# An antibody Fv against a tetratricopeptide repeat protein

A phenylalanine is the landmark of this site, set in a helix just after a short glycine-threonine-isoleucine loop. It belongs to the target, a tetratricopeptide repeat protein from Gammaproteobacteria, of which the sequence here may be a single domain. Every structure and verdict on binding below is a prediction, untested by experiment.

Target sequence: MSAPHLVVDKQAAEQGDSSAQNELGVRYADGEDVPQNDRIAAIWLRKAAEQGNPSAHLNLGGVYERGQGVPQDYKLAYVWYSIATANGTIFGKTSQDNVAKKLTPAELAAAQTLAAQYFEKYQPKQ

Starting antibody Fv: VH: EVKLLESGGGLVKPGGSLKLSCTASGITISDNLMSWVRQIPEKRLEWVASIYDDGSTHYPDSVAGRFTISRDNVRNILYLQMSSLRSEDTALYYCARIEPLTYWGQGTLVTVSS VL: DIVMTQAAFSNPVTLGTSASISCRSTKSLSGFQEDRGLYWYLQKPGQSPQLLIYQGSKRASGVPNRFSSSGSGTDFTLRISRVEAEDVGVYYCAQGTLWPITFGGGTKLEIK

Co-folded model of the target and the binder:
Amino acid sequence: MSAPHLVVDKQAAEQGDSSAQNELGVRYADGEDVPQNDRIAAIWLRKAAEQGNPSAHLNLGGVYERGQGVPQDYKLAYVWYSIATANGTIFGKTSQDNVAKKLTPAELAAAQTLAAQYFEKYQPKQ
Amino acid sequence: EVKLLESGGGLVKPGGSLKLSCTASGITISDNLMSWVRQIPEKRLEWVASIYDDGSTHYPDSVAGRFTISRDNVRNILYLQMSSLRSEDTALYYCARIEPLTYWGQGTLVTVSS
Amino acid sequence: DIVMTQAAFSNPVTLGTSASISCRSTKSLSGFQEDRGLYWYLQKPGQSPQLLIYQGSKRASGVPNRFSSSGSGTDFTLRISRVEAEDVGVYYCAQGTLWPITFGGGTKLEIK
Repeated sequence: MSAPHLVVDKQAAEQGDSSAQNELGVRYADGEDVPQNDRIAAIWLRKAAEQGNPSAHLNLGGVYERGQGVPQDYKLAYVWYSIATANGTIFGKTSQDNVAKKLTPAELAAAQTLAAQYFEKYQPKQ
Repeated sequence: EVKLLESGGGLVKPGGSLKLSCTASGITISDNLMSWVRQIPEKRLEWVASIYDDGSTHYPDSVAGRFTISRDNVRNILYLQMSSLRSEDTALYYCARIEPLTYWGQGTLVTVSS
Repeated sequence: DIVMTQAAFSNPVTLGTSASISCRSTKSLSGFQEDRGLYWYLQKPGQSPQLLIYQGSKRASGVPNRFSSSGSGTDFTLRISRVEAEDVGVYYCAQGTLWPITFGGGTKLEIK
């Protein structure tokens, strides 16, 4: 996308638009129209995810699964993928199941408990 | 090479039932998210059912409660059980795997007419 | 539901020139890399739909590089350079990001 789209996304994202926040996070993760930066990407994706954006839940799960801008954490990846799946993302379920295989039974049980708590907290606001 | 072949279409009266089948080769139905998509001739495509590898299912509101997607993992066959059929269900029904690479069958025609 | 919107007809094009087909979604389809759930299909007369573009911008096997997809967020464009007679048909966009899976209404490519 061109630089004008980046300017609009940054303005909307700073004003709290979760779709713009998710888009901006993806741009930083890919280096599209901005220098690639995983740390900045994770920050914007977390803001969108905390507002209940289902795509951001999926993307943030991917950030934790791969350790992009944050330490790799399969437990948190499972948590965010679980929320993404519960909120209607089509491919969150495959990702959730894949990371579950990398957890011990105790880690999985803890992740499932945390996922239930986060699901209640980070529902789509509008 | 992936091949999907639908069968079981035909003429049925409103309120009737029909079961569609899709035989697959080149993919394992139970390892994939499999779908049925319908098309009113020369008109819109509409997704009507999906089944995940773990057996969980999704339907749009337009068919929920009337259509059931299922499979036979031993024979590698995907099914669509349709009941309480209406004239608006008249369409060409495709078996598909949409993600990551889309494969479509040839379609089987269902005509619901009094 | 995410509504995918396309005009029913493209502007007619001369063989050998470029065509553009637009698609808009009511919600952003942004995903992390391969999770972008935008698809483009061509349905030639009398045939099943065939995949052209998947995961936003990837060409399916055997699709010539004169087909490309651009756009992000809610606005997407399929570009066809050097249009050939065999490109005639209806082009559909679709999203597979959120349930339910939804398709655009199709855009018929017309040759002058």

Antibody residues carry H: for the heavy chain or L: for the light chain and are numbered sequentially along each. Target residues have no prefix.

In the starting model, H:E99 lies against that phenylalanine, F91, while CDR-L3 makes backbone hydrogen bonds to G88 and I90 in the preceding loop. CDR-H2 meets K93, and CDR-L1 spreads over the helices bearing E23, V26, N59 and R66. Each variant is compared with the parent sequence, the best design up to that point.

## Variant 1

The change is E to P at position L:34, in CDR-L1, and the predicted effect is neutral. Neither residue holds a lasting contact with the target. Nearby, L:R36 gains F91, while L:F32 loses A29 and L:D35 loses L58. Proline restricts the backbone, and the loop appears to adjust at no net cost. The parent sequence stays.

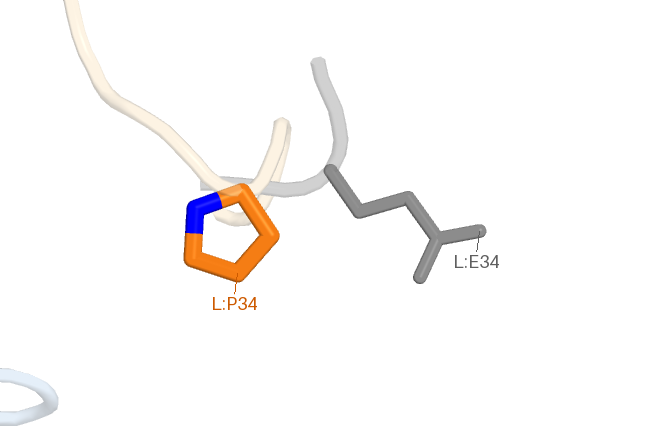
E to P at L:34, with the old side chain gray and the new one orange; target residues, blue in these close-ups, are too distant to appear here. The close-ups each come from a single predicted structure, whose polar contacts are dashed; the text counts only contacts that most of the models share.

## Variant 2

Changing W to M at position L:99, in CDR-L3, is expected to hurt severely. The tryptophan rests against G88 and I90, and its backbone hydrogen-bonds to that of G88. With methionine the antibody cannot be placed reliably, so there are no new contacts to read. Glycine leaves the backbone exposed, and a flat ring probably covers it better than a flexible chain can. Tryptophan is retained.

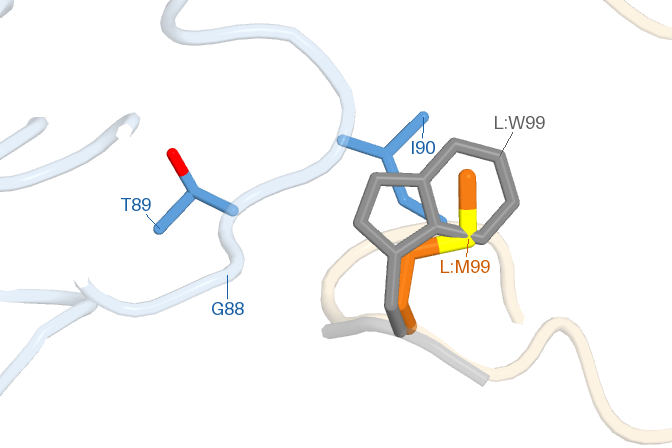
W to M at L:99, beside target G88, T89 and I90.

## Variant 3

With Y to F at position L:39, in CDR-L1, the design ranks about level with the parent sequence. Tyrosine only grazes F91, and phenylalanine makes no persistent contact. The hydroxyl seems to contribute little, and the change is not adopted.

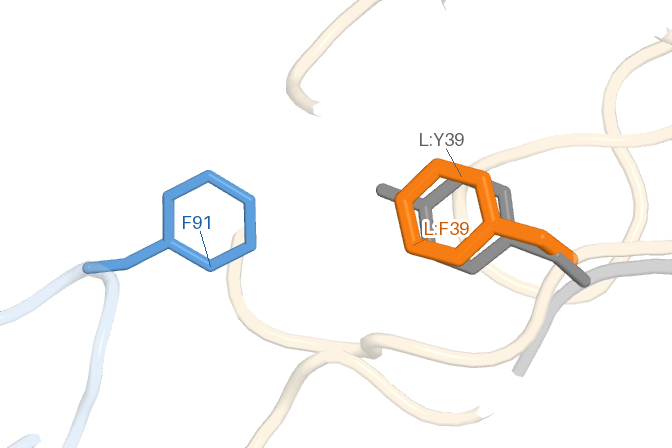
Y to F at L:39, near target F91.

## Variant 4

This variant combines G to V at position L:31, F to L at L:32, R to K at L:36 and W to Y at L:99. The computed effect is essentially nil.

In CDR-L1, L:V31 reaches L58, where glycine only brushed V26 and N59. L:L32 trades A29 and R66 for V26 and G62 but stays on N59, backbone hydrogen bond included. Neither residue at L:36 engages the target. L:Y99 preserves the bond to G88 and the packing with I90, so another aromatic ring can serve here, at least in this company. Gains and losses may cancel, and nothing is carried forward.

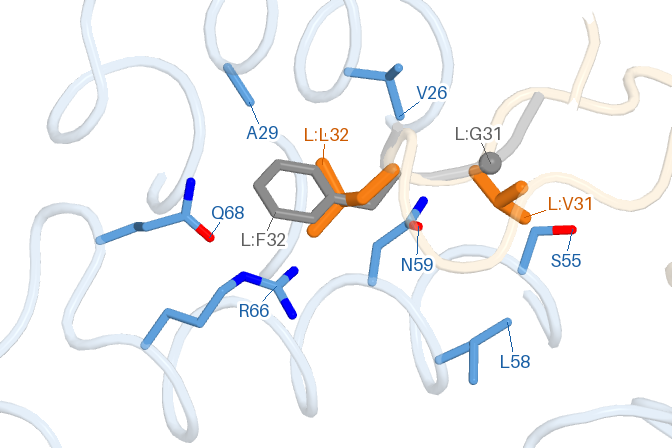
F to L at L:32 and G to V at L:31, among target V26, A29, L58, N59 and R66.

## Variant 5

Here S goes to N at position H:30, D to N at H:54, T to S at H:57 and W to F at L:99. The result is expected to be a much weaker binder.

H:30 and H:57 stay clear of the target before and after. In CDR-H2, uncharged H:N54 gives up the salt bridge to K93 and only skims it. L:F99 keeps the backbone bond and I90 but no longer covers G88. Tyrosine showed the same pattern without a net penalty, so that loss alone is an incomplete explanation. No single change can be blamed, and all are discarded.

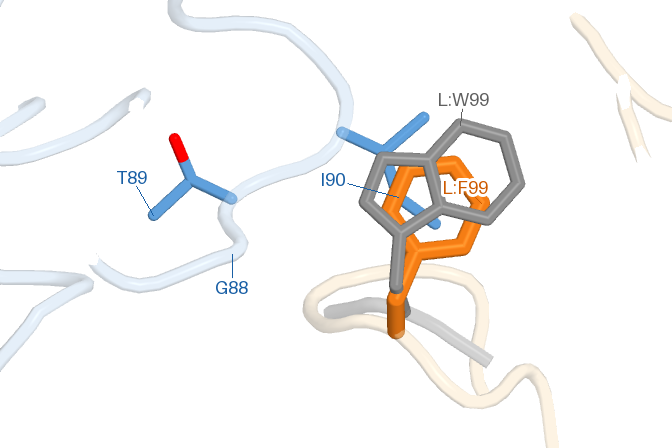
W to F at L:99, next to target G88, T89 and I90.

## Variant 6

On its own, F to L at position L:32 is computed to be favorable. Phenylalanine lay against A29, N59 and R66; leucine settles against V26 and N59, keeping the backbone hydrogen bond to N59. L:R36 also forms a salt bridge with D30. The smaller, branched side chain may fit this helical surface better and let the rest of CDR-L1 reposition. This becomes the parent sequence.

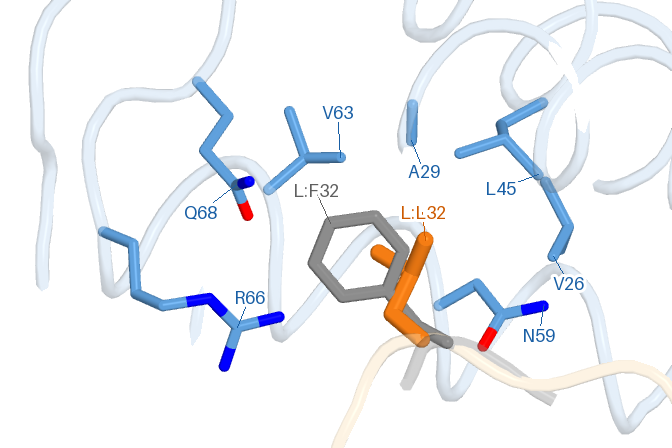
F to L at L:32, with target V26, A29, N59 and R66 around it.

## Variant 7

The changes are S to P at position L:30, G to S at L:31, Y to K at L:39 and G to L at L:96. Their predicted effect is strongly negative.

L:S30 hydrogen-bonded to N22 and E23 and touched V26, whereas proline lies against S55 instead. L:S31 remains marginal, and L:K39 loses the faint contact with F91. The L:L32 bond to N59 and the L:R36 salt bridge both disappear, suggesting that CDR-L1 is displaced. L:L96 in CDR-L3 and H:L33 do gain F91, but that does not rescue the set, which is dropped.

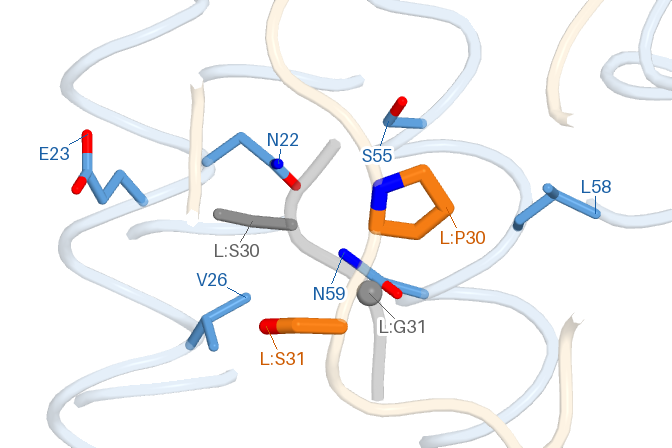
S to P at L:30 and G to S at L:31, near target N22, E23, V26, S55 and N59.

## Variant 8

Combining Y to N at position H:52, E to M at L:34, G to D at L:37 and W to L at L:99 gives a design that ranks far worse. No dependable binding arrangement emerges.

In the parent sequence, H:Y52 hydrogen-bonds to the I90 backbone and leans on K93, while L:E34 and L:G37 only graze F91. Losing the ring over G88 and I90 is the natural suspect, since methionine at L:99 alone had a similar result, but the other changes may contribute. The parent sequence stands.

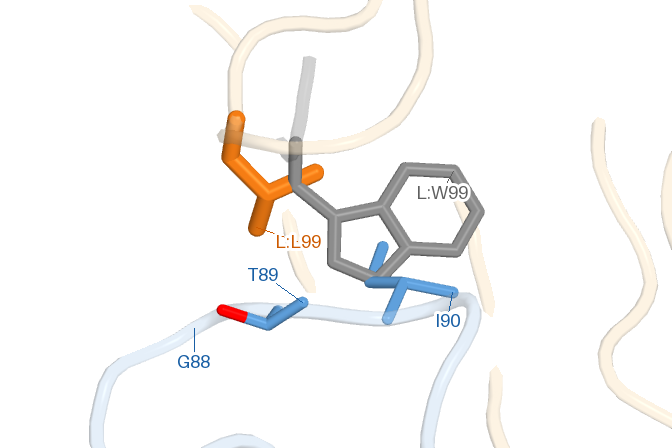
W to L at L:99, alongside target G88, T89 and I90.

## Variant 9

Changing D to F at position L:35, in CDR-L1, is expected to help. Aspartate touched only L58, an awkward neighbor for a charged group. Phenylalanine keeps L58 and extends to Y81 and F91, plausibly burying a hydrophobic, aromatic patch that suits a ring. Next door, L:E34 gains a salt bridge with R66. The change joins the parent sequence.

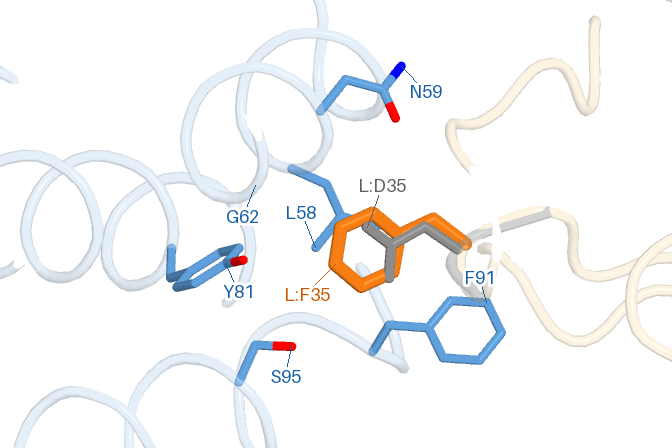
D to F at L:35, amid target L58, Y81 and F91.

## Variant 10

This variant takes Y to R at position H:52, S to R at H:56, S to A at L:30 and G to D at L:96. It is computed to be unfavorable.

H:R52 still lies along K93 but lacks the tyrosine's bond to I90. H:R56 brings positive charge close to K93, which serine only brushed, and the H:D54 salt bridge is lost. L:D96 puts a carboxylate against nonpolar F91, while L:A30 touches E23 and V26 as serine did. Mismatched charge is a reasonable explanation, though its source is not isolated. None of these changes is kept.

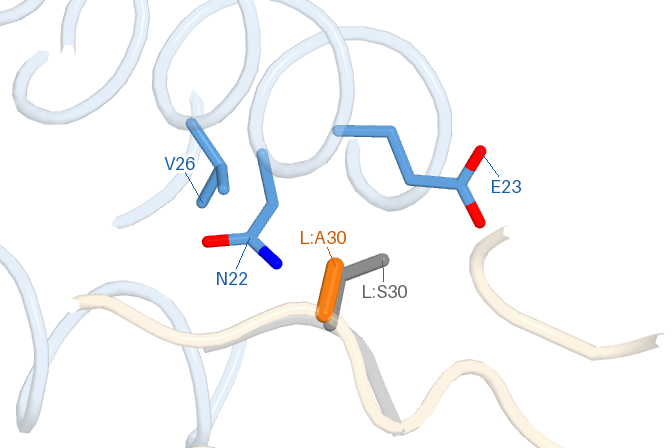
S to A at L:30, facing target N22, E23 and V26.

## Variant 11

With D to T at position H:53, D to N at H:54, Q to I at L:33 and E to R at L:34, the design is expected to be a weaker binder.

The heavy-chain changes remove negative charges near D97, and H:N54 hydrogen-bonds to it in place of the salt bridge to K93. L:I33 meets D30, where glutamine skimmed R66 and Q68. L:R34 bonds to the G62 backbone but replaces a salt bridge to R66 with like charge. L:F35 gains N59, while L:L32 loses V26 and L:S28 loses a hydrogen bond to E23. The charge reversal may outweigh any relief near D97, and the set is rejected.

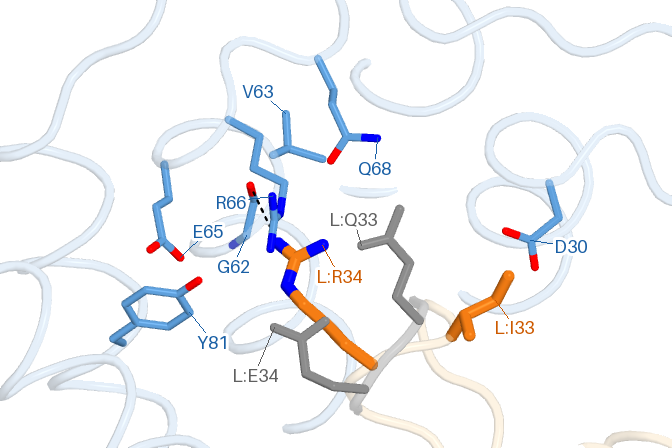
E to R at L:34 and Q to I at L:33, near target D30, G62, R66 and Q68.

## Variant 12

The changes are T to D at position H:102, S to A at L:30, G to L at L:96 and T to L at L:97. Together, their predicted effect is positive.

L:L96 sits against F91, which glycine hardly reached. L:L97 keeps the backbone hydrogen bond to I90, and L:A30 retains E23 but lets go of V26. H:102, in CDR-H3, is off the interface either way, and H:D54 is no longer close to D97. Hydrophobic cover for F91 is an attractive explanation, but the same leucine appeared in variant 7, and credit belongs to the group. All four enter the parent sequence.

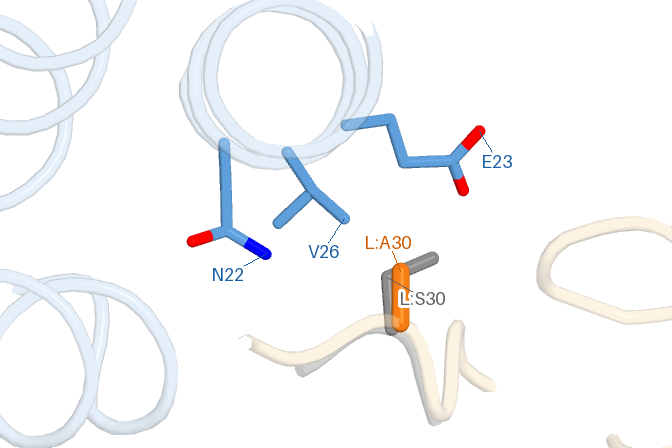
S to A at L:30, shown with target N22, E23 and V26.

## Variant 13

L to M at position L:98, in CDR-L3, is expected neither to help nor to hurt. Leucine rests on T89, and the longer methionine also reaches P54 and G88. The wider contact brings no evident gain, perhaps because a flexible chain costs more to hold still. Leucine stays.

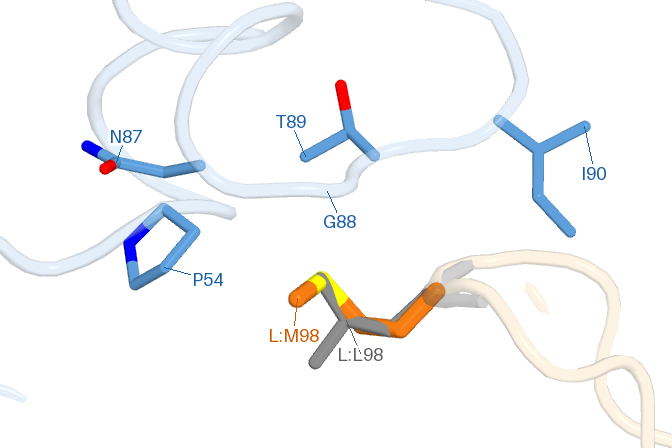
L to M at L:98, near target P54, G88 and T89.

## Variant 14

After D to S at position H:54, the ranking is essentially unchanged. Aspartate lies against K93 and forms a salt bridge with it; serine only brushes K93 and D97. The bridge therefore seems dispensable, possibly because water competes for both charges, and its loss alone is unlikely to explain variants 5, 10 or 11. The parent sequence keeps aspartate.

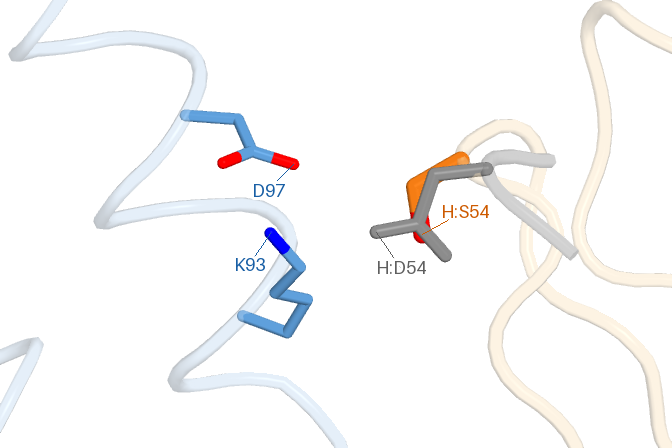
D to S at H:54, with target K93 and D97.

## Variant 15

Here A goes to G at position L:30, E to P at L:34, L to G at L:96 and W to F at L:99. The combination is expected to hurt.

L:G30 exchanges contact with E23 for a backbone bond to N22. L:P34 forfeits the R66 salt bridge, which glutamate had not yet formed when proline was first tried. L:G96 pulls back from F91, and L:F99 again keeps I90 and the backbone bond but uncovers G88. Several modest losses may add up, and the variant is set aside.

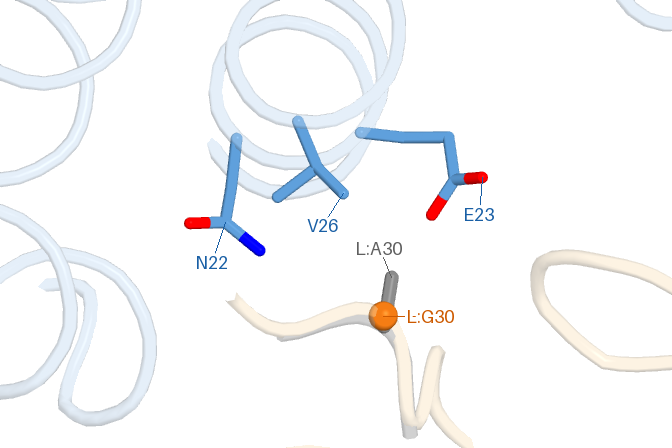
A to G at L:30, opposite target N22, E23 and V26.

## Variant 16

Y to L at position H:52, in CDR-H2, is computed to be roughly neutral. Leucine loses the hydrogen bond to the I90 backbone and makes only glancing contact with K93. Elsewhere, L:A30 regains V26 and H:D54 comes close to D97 again. The tyrosine's contacts apparently matter less than they look, but the change offers no advantage and is not kept.

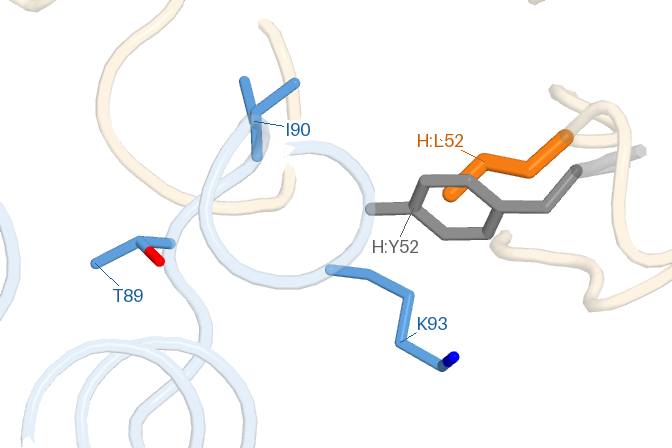
Y to L at H:52, beside target T89, I90 and K93.

## Variant 17

With G to I at position L:31, in CDR-L1, the design ranks worse. Glycine only skims V26 and N59. Isoleucine presses against N59, but neighboring L:L32 loses V26, suggesting that the added bulk shifts the loop. Valine was tolerated among the changes of variant 4, so glycine may not be strictly required. It nevertheless remains.

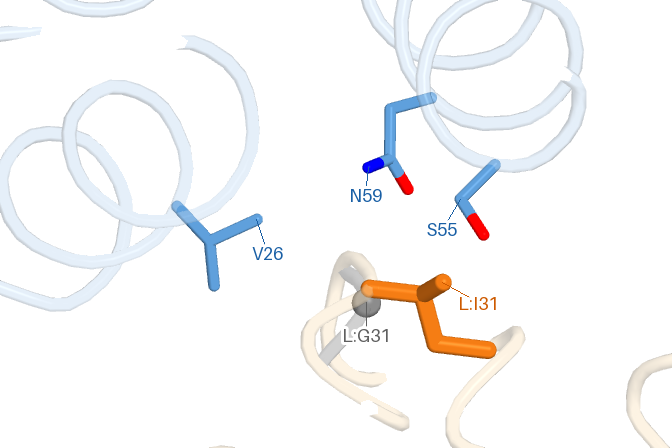
G to I at L:31, near target V26, S55 and N59.

## The resulting design

The best design is variant 12, which ranks far better than the start and has a confidently modelled interface. It carries F to L at L:32 and D to F at L:35, plus the jointly introduced H:D102, L:A30, L:L96 and L:L97.

Final sequence: VH: EVKLLESGGGLVKPGGSLKLSCTASGITISDNLMSWVRQIPEKRLEWVASIYDDGSTHYPDSVAGRFTISRDNVRNILYLQMSSLRSEDTALYYCARIEPLDYWGQGTLVTVSS VL: DIVMTQAAFSNPVTLGTSASISCRSTKSLAGLQEFRGLYWYLQKPGQSPQLLIYQGSKRASGVPNRFSSSGSGTDFTLRISRVEAEDVGVYYCAQLLLWPITFGGGTKLEIK

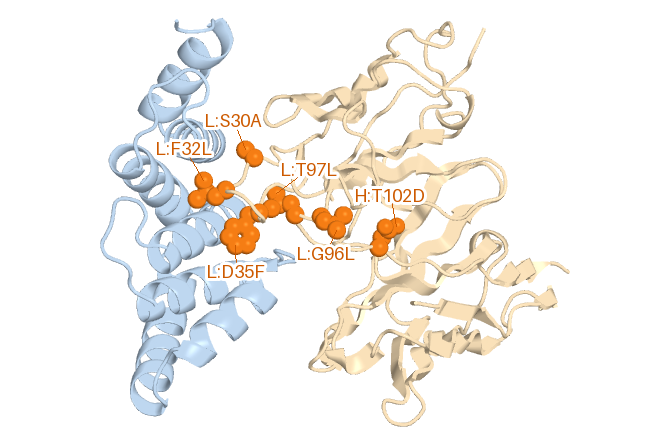
The whole final complex, with the target pale blue, the antibody pale orange and side chains that differ from the start as orange spheres.

## What this target wants

The predictions favor an interface carried mainly by the light chain. CDR-L3 holds the G88–I90 loop through backbone bonds from L:97 and L:99, with L:L98 and L:I101 alongside. L:99 needs an aromatic ring, and tryptophan is the safest. Leucine at L:96 covers F91, though its benefit is seen only in combination.

In CDR-L1, the clearest predicted gains come from leucine at L:32, against V26 and N59, and phenylalanine at L:35, against L58 and Y81. The models also favor a small residue at L:31, and the best design pairs an acid at L:34 with R66 and a base at L:36 with D30. CDR-H2 is more forgiving, tolerating leucine at H:52 or serine at H:54.

The predictions argue against a nonaromatic residue at L:99 and isoleucine at L:31. With less certainty, because these appear only in combinations, they also disfavor proline at L:30, a charge against F91, and positive side chains facing K93 or R66.